# Interface mutations in a nanobody designed against a Pseudomonas DUF3077 protein

The starting design is a 118-residue nanobody (VHH) that lies across a helix of its target, a DUF3077 domain-containing protein from Pseudomonas. All structures and binding changes described here are computed, not measured. Numbering is sequential along each chain and follows no antibody scheme.

Target sequence: MSNQPPKDPNPDNVSIGSATFGEGATGSSTHRLFRVVPGHQYDYLLEQANVLMSCVYKLTREASLEPDDTLIVAAHYLSGMAKALIEDIAMAQMIAPLETQ

Starting design: QVQLQESGGGLVQAGGSLRLSCAASAANLSLYVMGWYRQAPGKERAAAAAATHSGDTYAADSVKGRFTISRDNAKNTVYLQMNSLKPEDTAVYYCAAIPALNIDNEYWGQGTQVTVSS

Binder residues Val33, Ala50, Tyr58 and Ile98 gather around target Met91 and Met94, while framework residues Tyr37 and Arg45 reach target Leu98. CDR2 meets a polar area around target Arg32, Lys83 and Glu87. All mutations are in the binder, and each mutant is compared with the working design, the best one up to that point.

## The helix face and its flanks

Ala50 to Thr replaces a methyl group resting against target Met91 and Met94. Predicted binding drops sharply. The mutant has no reliable pose, possibly because a branched side chain cannot fit beside the methionines.

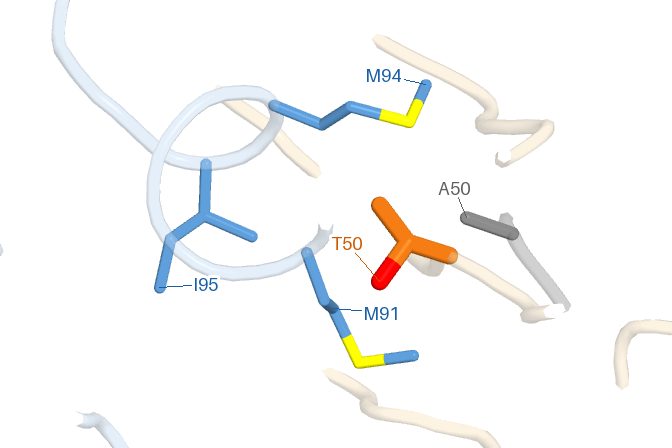
Binder Ala50 (gray) to Thr (orange), with target Met91, Met94 and Ile95 (blue). In every panel, a dashed line is a polar contact in that particular model; the text counts only contacts that most of the models share.

Ser54 to Thr, Tyr58 to Trp and Leu101 to Ile come together. The serine hydrogen-bonds to target Arg32 and Glu87, the tyrosine covers target Met91 and Ile95, and the leucine touches target Leu46. In terms of predicted binding, this mutant is far inferior to the working design. It cannot be placed with confidence, and no single mutation can be blamed.

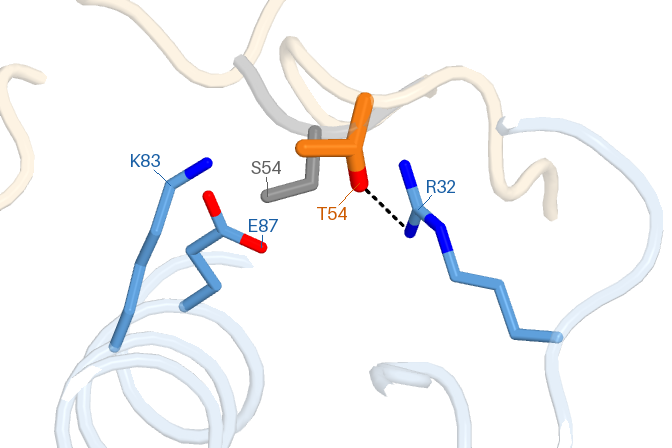
Ser54 to Thr, with target Arg32, Lys83 and Glu87.

Leu31 to Tyr, Ala50 to Pro and Thr52 to Leu replace residues touching target Ile86, the two methionines and Glu87, respectively. When they are introduced, modelled binding is greatly weakened. No dependable pose emerges; proline may distort the binder's strand, or the larger side chains may crowd the helix.

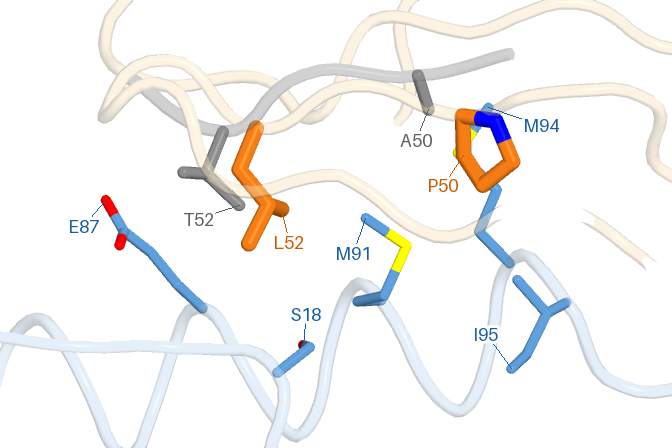
Ala50 to Pro and Thr52 to Leu, with target Ser18, Glu87, Met91, Met94 and Ile95.

Asp56 to Thr accompanies Ala100 to Ile and Leu101 to Glu. The aspartate forms a salt bridge with target Arg32 and hydrogen bonds with target Thr20, the alanine sits on the helix, and the leucine meets target Leu46. These mutations severely compromise predicted affinity. The binding mode is unresolved, and removal of the salt bridge is one of several possible causes.

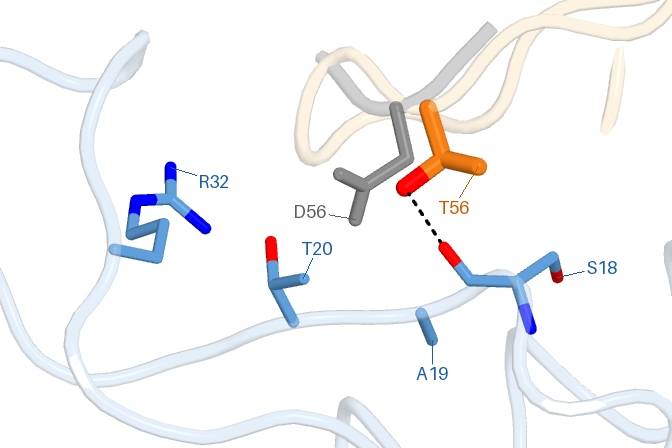
Asp56 to Thr, with target Ser18, Ala19, Thr20 and Arg32.

Tyr58 to Trp, now alone, enlarges the ring over target Met91 and Ile95. Computed affinity worsens. Tryptophan keeps both partners, but contacts elsewhere with target Lys83, Ile86 and Ile89 disappear, suggesting that its bulk tilts the binder.

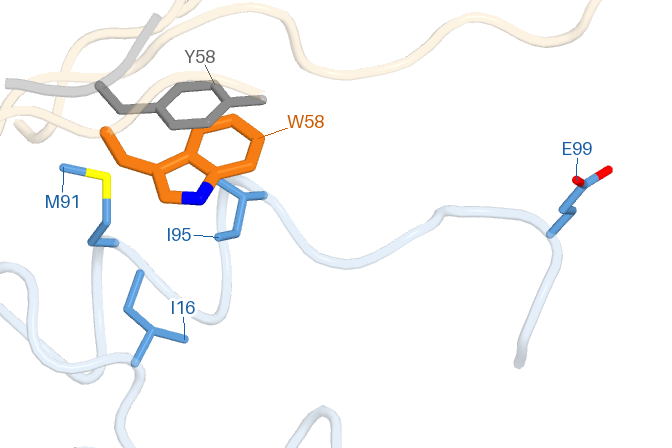
Tyr58 to Trp, with target Ile16, Met91, Ile95 and Glu99.

Ala100 to Ser adds a hydroxyl to a residue that touches target Ile86, Ile89 and Ala90 and bonds through its backbone to target Gln93. Predicted binding falls steeply. No trustworthy pose is found; a hydroxyl on so short a side chain may be stranded against nonpolar surface.

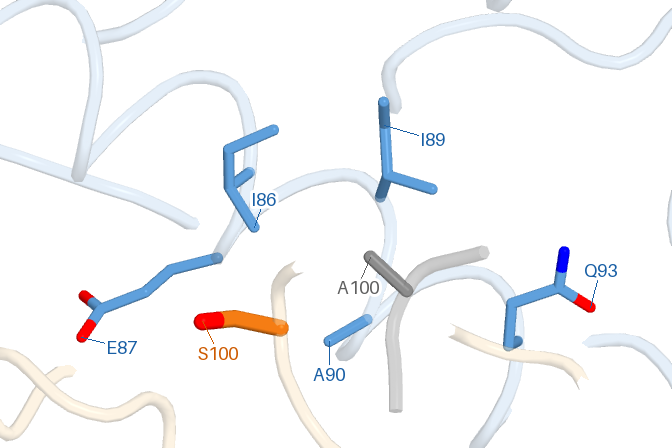
Ala100 to Ser, laid onto the earlier pose, with target Ile86, Glu87, Ile89, Ala90 and Gln93.

## Around target Lys83 and Glu87

His53 to Gly removes a ring that contacts and hydrogen-bonds to target Lys83. In predicted binding the mutant is superior, and it becomes the working design. The pose shifts: the Gly53 backbone bonds to target Glu87, and binder Ala47, Thr52 and Ala96 gain contact with target Ile95, Met91 and Met94, respectively. Some other contacts lapse, including those of binder Leu31 with target Ile86 and binder Ala100 with target Ile89. Removing the ring plausibly lets the binder settle better along the helix.

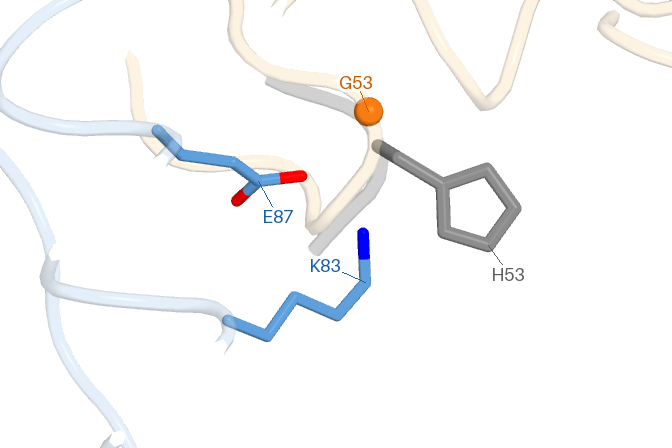
His53 to Gly, with target Lys83 and Glu87.

Ala100 to Glu replaces a residue that now only grazes target Ile86 and Ala90. When it is introduced, predicted binding is essentially unchanged, and the mutant is set aside. Glutamate is long enough to form a salt bridge with target Lys83, but it also approaches target Glu87, which loses hydrogen bonds to binder Thr52 and Gly53. These effects may cancel.

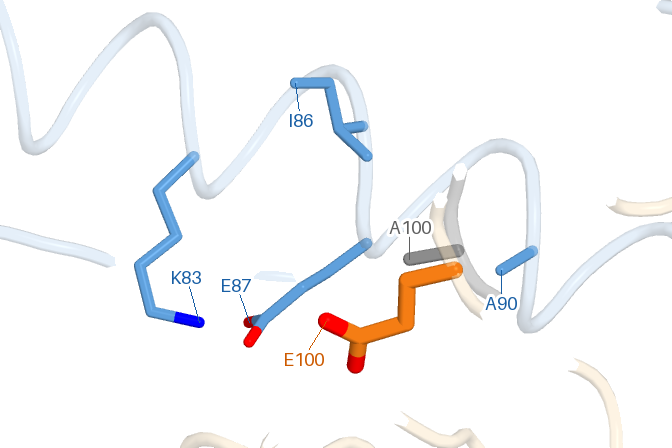
Ala100 to Glu, with target Lys83, Ile86, Glu87 and Ala90.

Gly53 to Asp alters a residue whose backbone bonds to target Glu87. The mutation spares predicted affinity but is not kept. Again, a salt bridge to target Lys83 comes with like charge near target Glu87, and binder Ser54 loses its bond to the lysine. Glycine itself therefore seems unnecessary here.

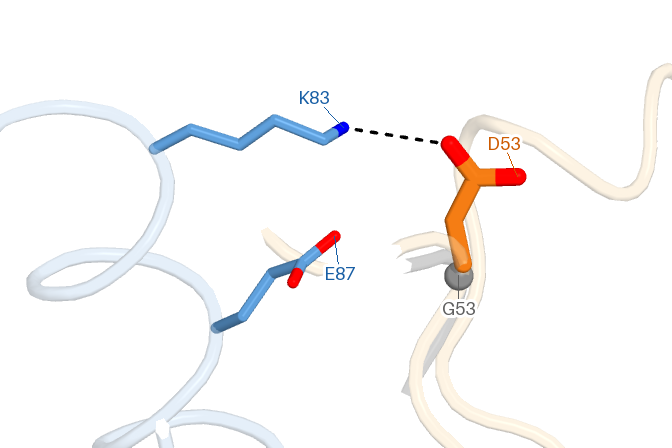
Gly53 to Asp, with target Lys83 and Glu87.

## The central helix and CDR3

Gly35 to Glu changes a residue that lightly brushes target Met94. Computed affinity is much worse. The complex has no convincing pose, probably because a long, charged side chain is forced against the methionine.

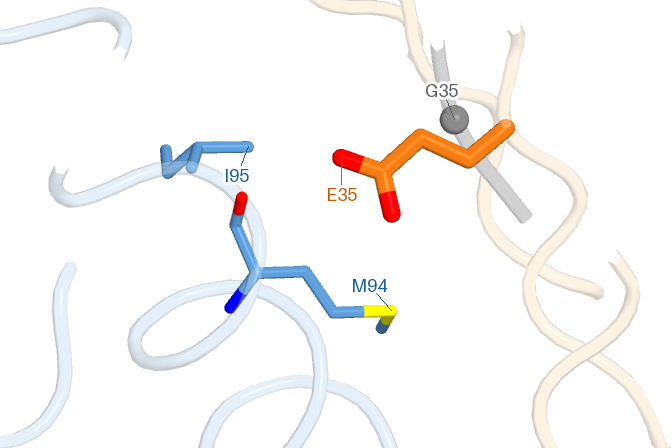
Gly35 to Glu, with target Met94 and Ile95.

Ala100 to Glu returns with Asn105 to Arg and Glu106 to Arg. The alanine grazes the helix, the asparagine has no stable partner, and Glu106 forms a salt bridge with target Lys7. Predicted binding rises, and all three are carried forward. Binder Glu100 pairs with target Lys83, Arg106 hydrogen-bonds to the backbone of target Gln93, and Arg105 makes no lasting contact. Since Glu100 alone is neutral, the gain probably needs one or both arginines, perhaps in concert with it.

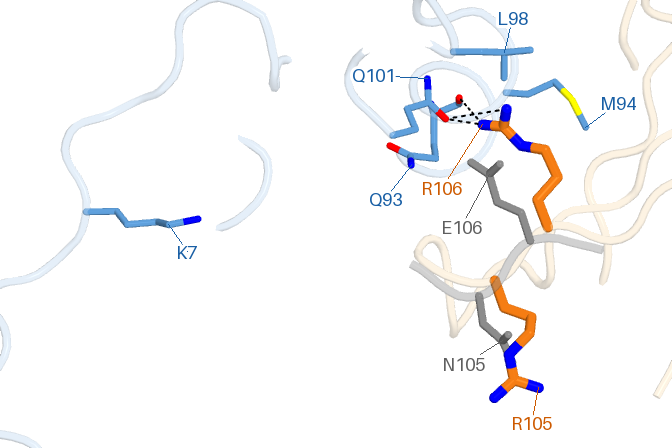
Glu106 to Arg and Asn105 to Arg, with target Lys7, Gln93, Met94, Leu98 and Gln101.

Thr52 to Asp, Glu100 to Pro and Asn102 to Asp follow. The threonine lies against target Glu87 and Met91, the glutamate pairs with target Lys83, and the asparagine has no regular contact. For predicted binding, the mutant is far inferior. Binder Asp52 leaves the methionine and sets a negative charge beside target Glu87, which loses a backbone bond from binder Ser54. Neither Pro100 nor Asp102 engages the target. Repulsion and the missing salt bridge are both plausible causes.

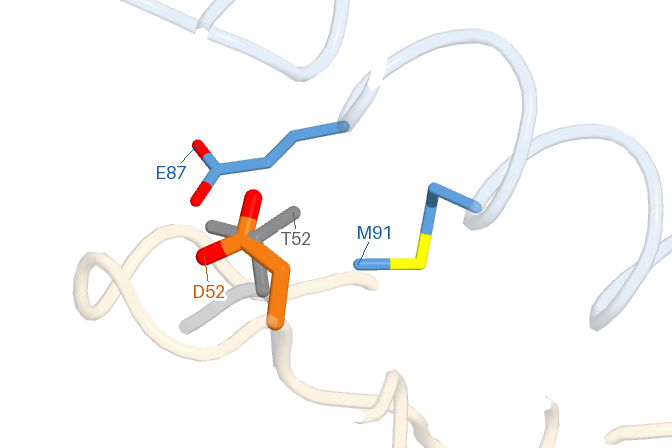
Thr52 to Asp, with target Glu87 and Met91.

Gly35 to Ser and Ala51 to Gly alter residues that skim target Met94 and Met91, respectively, while Tyr58 to Asp removes the ring over target Met91 and Ile95. When all three are introduced, modelled binding is greatly weakened. Binder Ser35 meets target Met94 and Gly51 stays marginal, but Asp58 retains only target Ile95, and two framework residues release target Leu98. Replacing aromatic cover with charge is a likely contributor, though it is not tested alone.

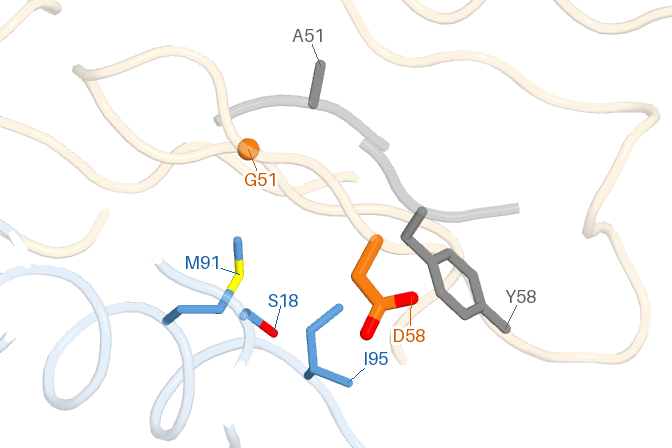
Tyr58 to Asp and Ala51 to Gly, with target Ser18, Met91 and Ile95.

## CDR1 and CDR3 at the rim

Asn102 to Asp, by itself, changes a residue without a steady target partner. The mutation leaves predicted affinity about the same and is not retained. The aspartate is equally unengaged, which points to Thr52 to Asp, Glu100 to Pro or both as the source of the earlier loss.

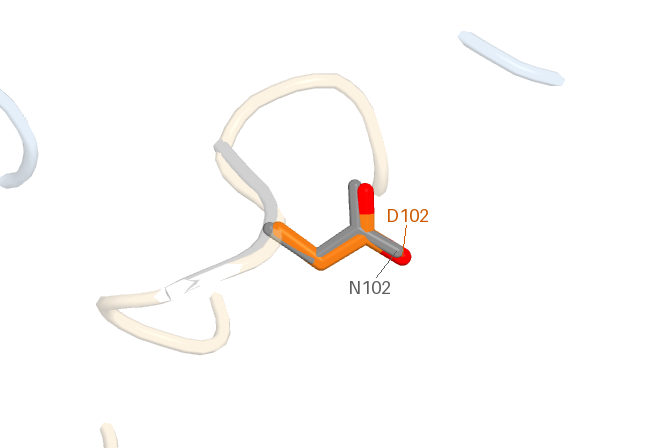
Asn102 to Asp, with the old binder laid onto the new pose and no target residue near enough to draw.

Asn28 to Gly removes a CDR1 side chain that makes no persistent target contact. Computed affinity is maintained, and the working design stays as it is. Glycine adds no contact either.

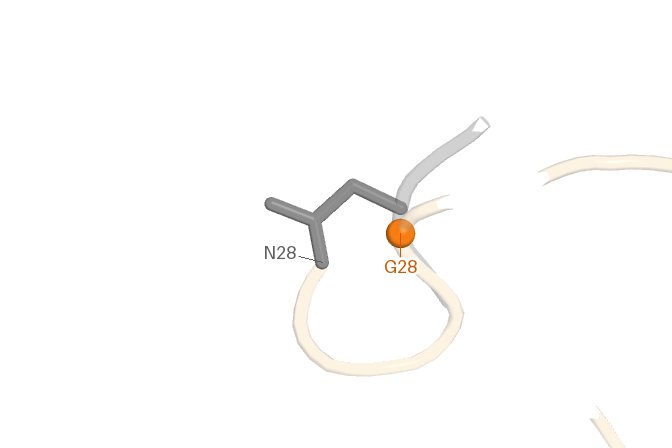
Asn28 to Gly, with no target residue near enough to draw.

Asn28 to Gly is next combined with Leu29 to Phe and Pro99 to His, all at positions lacking stable target contacts. Predicted binding rises, and the three enter the working design. None of the new residues engages the target, although binder Glu100 moves its packing from target Glu87 and Ala90 to Ile86. The contacts do not explain the gain. Because Gly28 alone is neutral, an indirect effect of Phe29 or His99 on loop shape is possible.

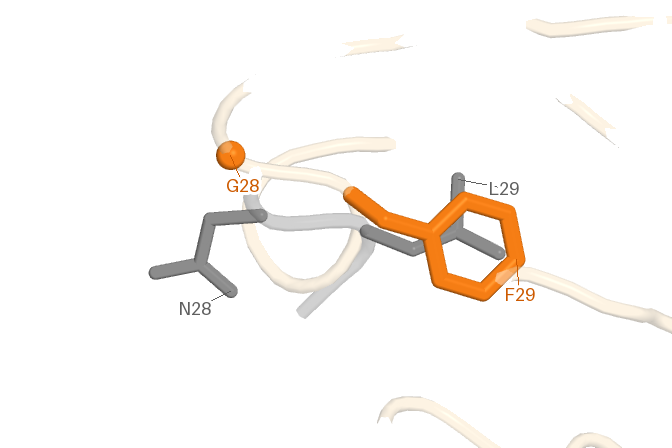
Asn28 to Gly and Leu29 to Phe, with no target residue near enough to draw.

Glu100 to Ala, Arg105 to Asn and Arg106 to Glu restore three starting residues. Beforehand, Glu100 pairs with target Lys83, Arg105 is unengaged, and Arg106 reaches target Gln93 and Leu98. In predicted binding, the mutant is inferior to the working design. Binder Glu106 regains its salt bridge with target Lys7, while Ala100 only skims the helix and Asn105 remains free. The helix contacts appear more valuable than the pairing with target Lys7, though individual contributions remain unresolved.

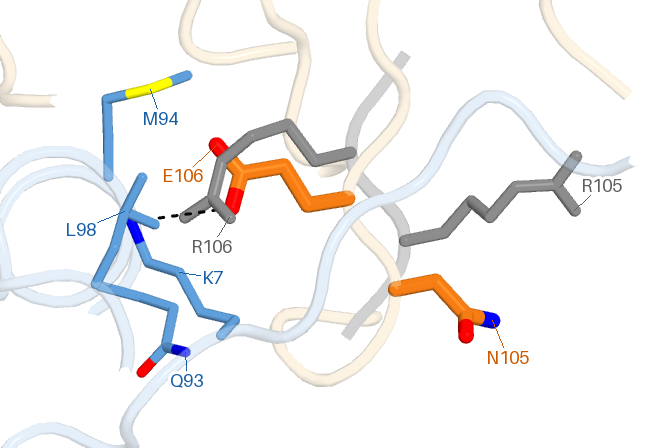
Arg106 to Glu and Arg105 to Asn, with target Lys7, Gln93, Met94 and Leu98.

Met34 to Phe comes with Ile103 to Pro and Arg106 to Tyr. The methionine brushes target Met94, and the arginine reaches target Gln93 and Leu98. The isoleucine nests among target Tyr42, Ile89, Ala90 and Gln93, with a backbone bond to that glutamine. When these mutations are introduced, predicted binding is weakened. Binder Phe34 stays marginal and Tyr106 bonds to the backbone of target Gln93 and Met94, but Pro103 keeps only a packing contact with target Gln93, and binder Glu100 loses its salt bridge. Proline, with its short reach and missing amide hydrogen, may be responsible, although no mutant isolates it.

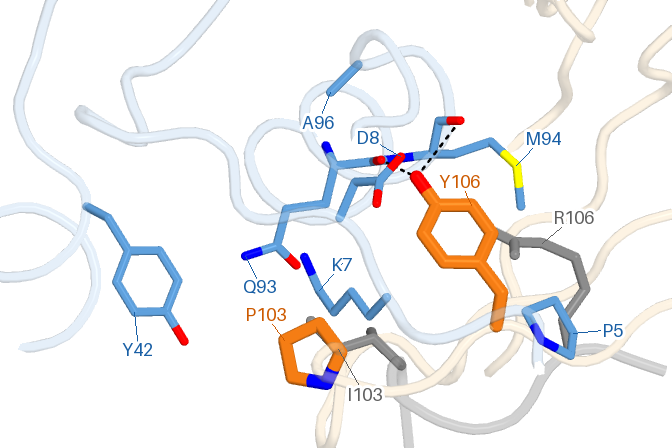
Arg106 to Tyr and Ile103 to Pro, with target residues including Lys7, Tyr42, Gln93 and Met94.

## The interface as a whole

The best design carries Asn28 to Gly, Leu29 to Phe, His53 to Gly, Pro99 to His, Ala100 to Glu, Asn105 to Arg and Glu106 to Arg. It is predicted to bind far better than the starting design, through a confidently modelled interface.

Final design: QVQLQESGGGLVQAGGSLRLSCAASAAGFSLYVMGWYRQAPGKERAAAAAATGSGDTYAADSVKGRFTISRDNAKNTVYLQMNSLKPEDTAVYYCAAIHELNIDRRYWGQGTQVTVSS

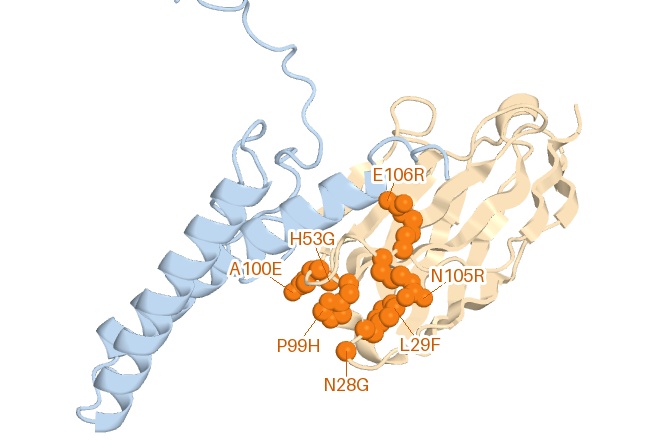
The final complex, with the target pale blue, the binder pale orange and side chains that differ from the start as orange spheres.

The predictions favor a close, largely nonpolar fit around target Met91, Met94 and Ile95. Binder Val33, Tyr37, Tyr58 and Ile98 provide it, with small residues at 35, 47, 50 and 96 leaving room for the helix. Tyrosine is preferred to tryptophan at 58. Binder Ile103 extends the packing toward target Tyr42 and Ile89, and binder Arg45 and Trp108 cover target Leu98.

On the polar side, the favored designs keep binder Ser54 and Asp56 bonded to target Arg32, with the serine also holding target Glu87. They have a neutral threonine at 52 and a residue smaller than histidine at 53. Binder Glu100, Arg105 and Arg106 are favored as a set, as are Gly28, Phe29 and His99 outside the contact surface.

The predictions argue against threonine at 50, glutamate at 35 and, in the starting pose, serine at 100. Less directly, they disfavor aspartate at 52 or 58 and proline at 50, 100 or 103. A salt bridge to target Lys83 alone brings no predicted gain, probably because both acidic residues that reach it also lie close to target Glu87.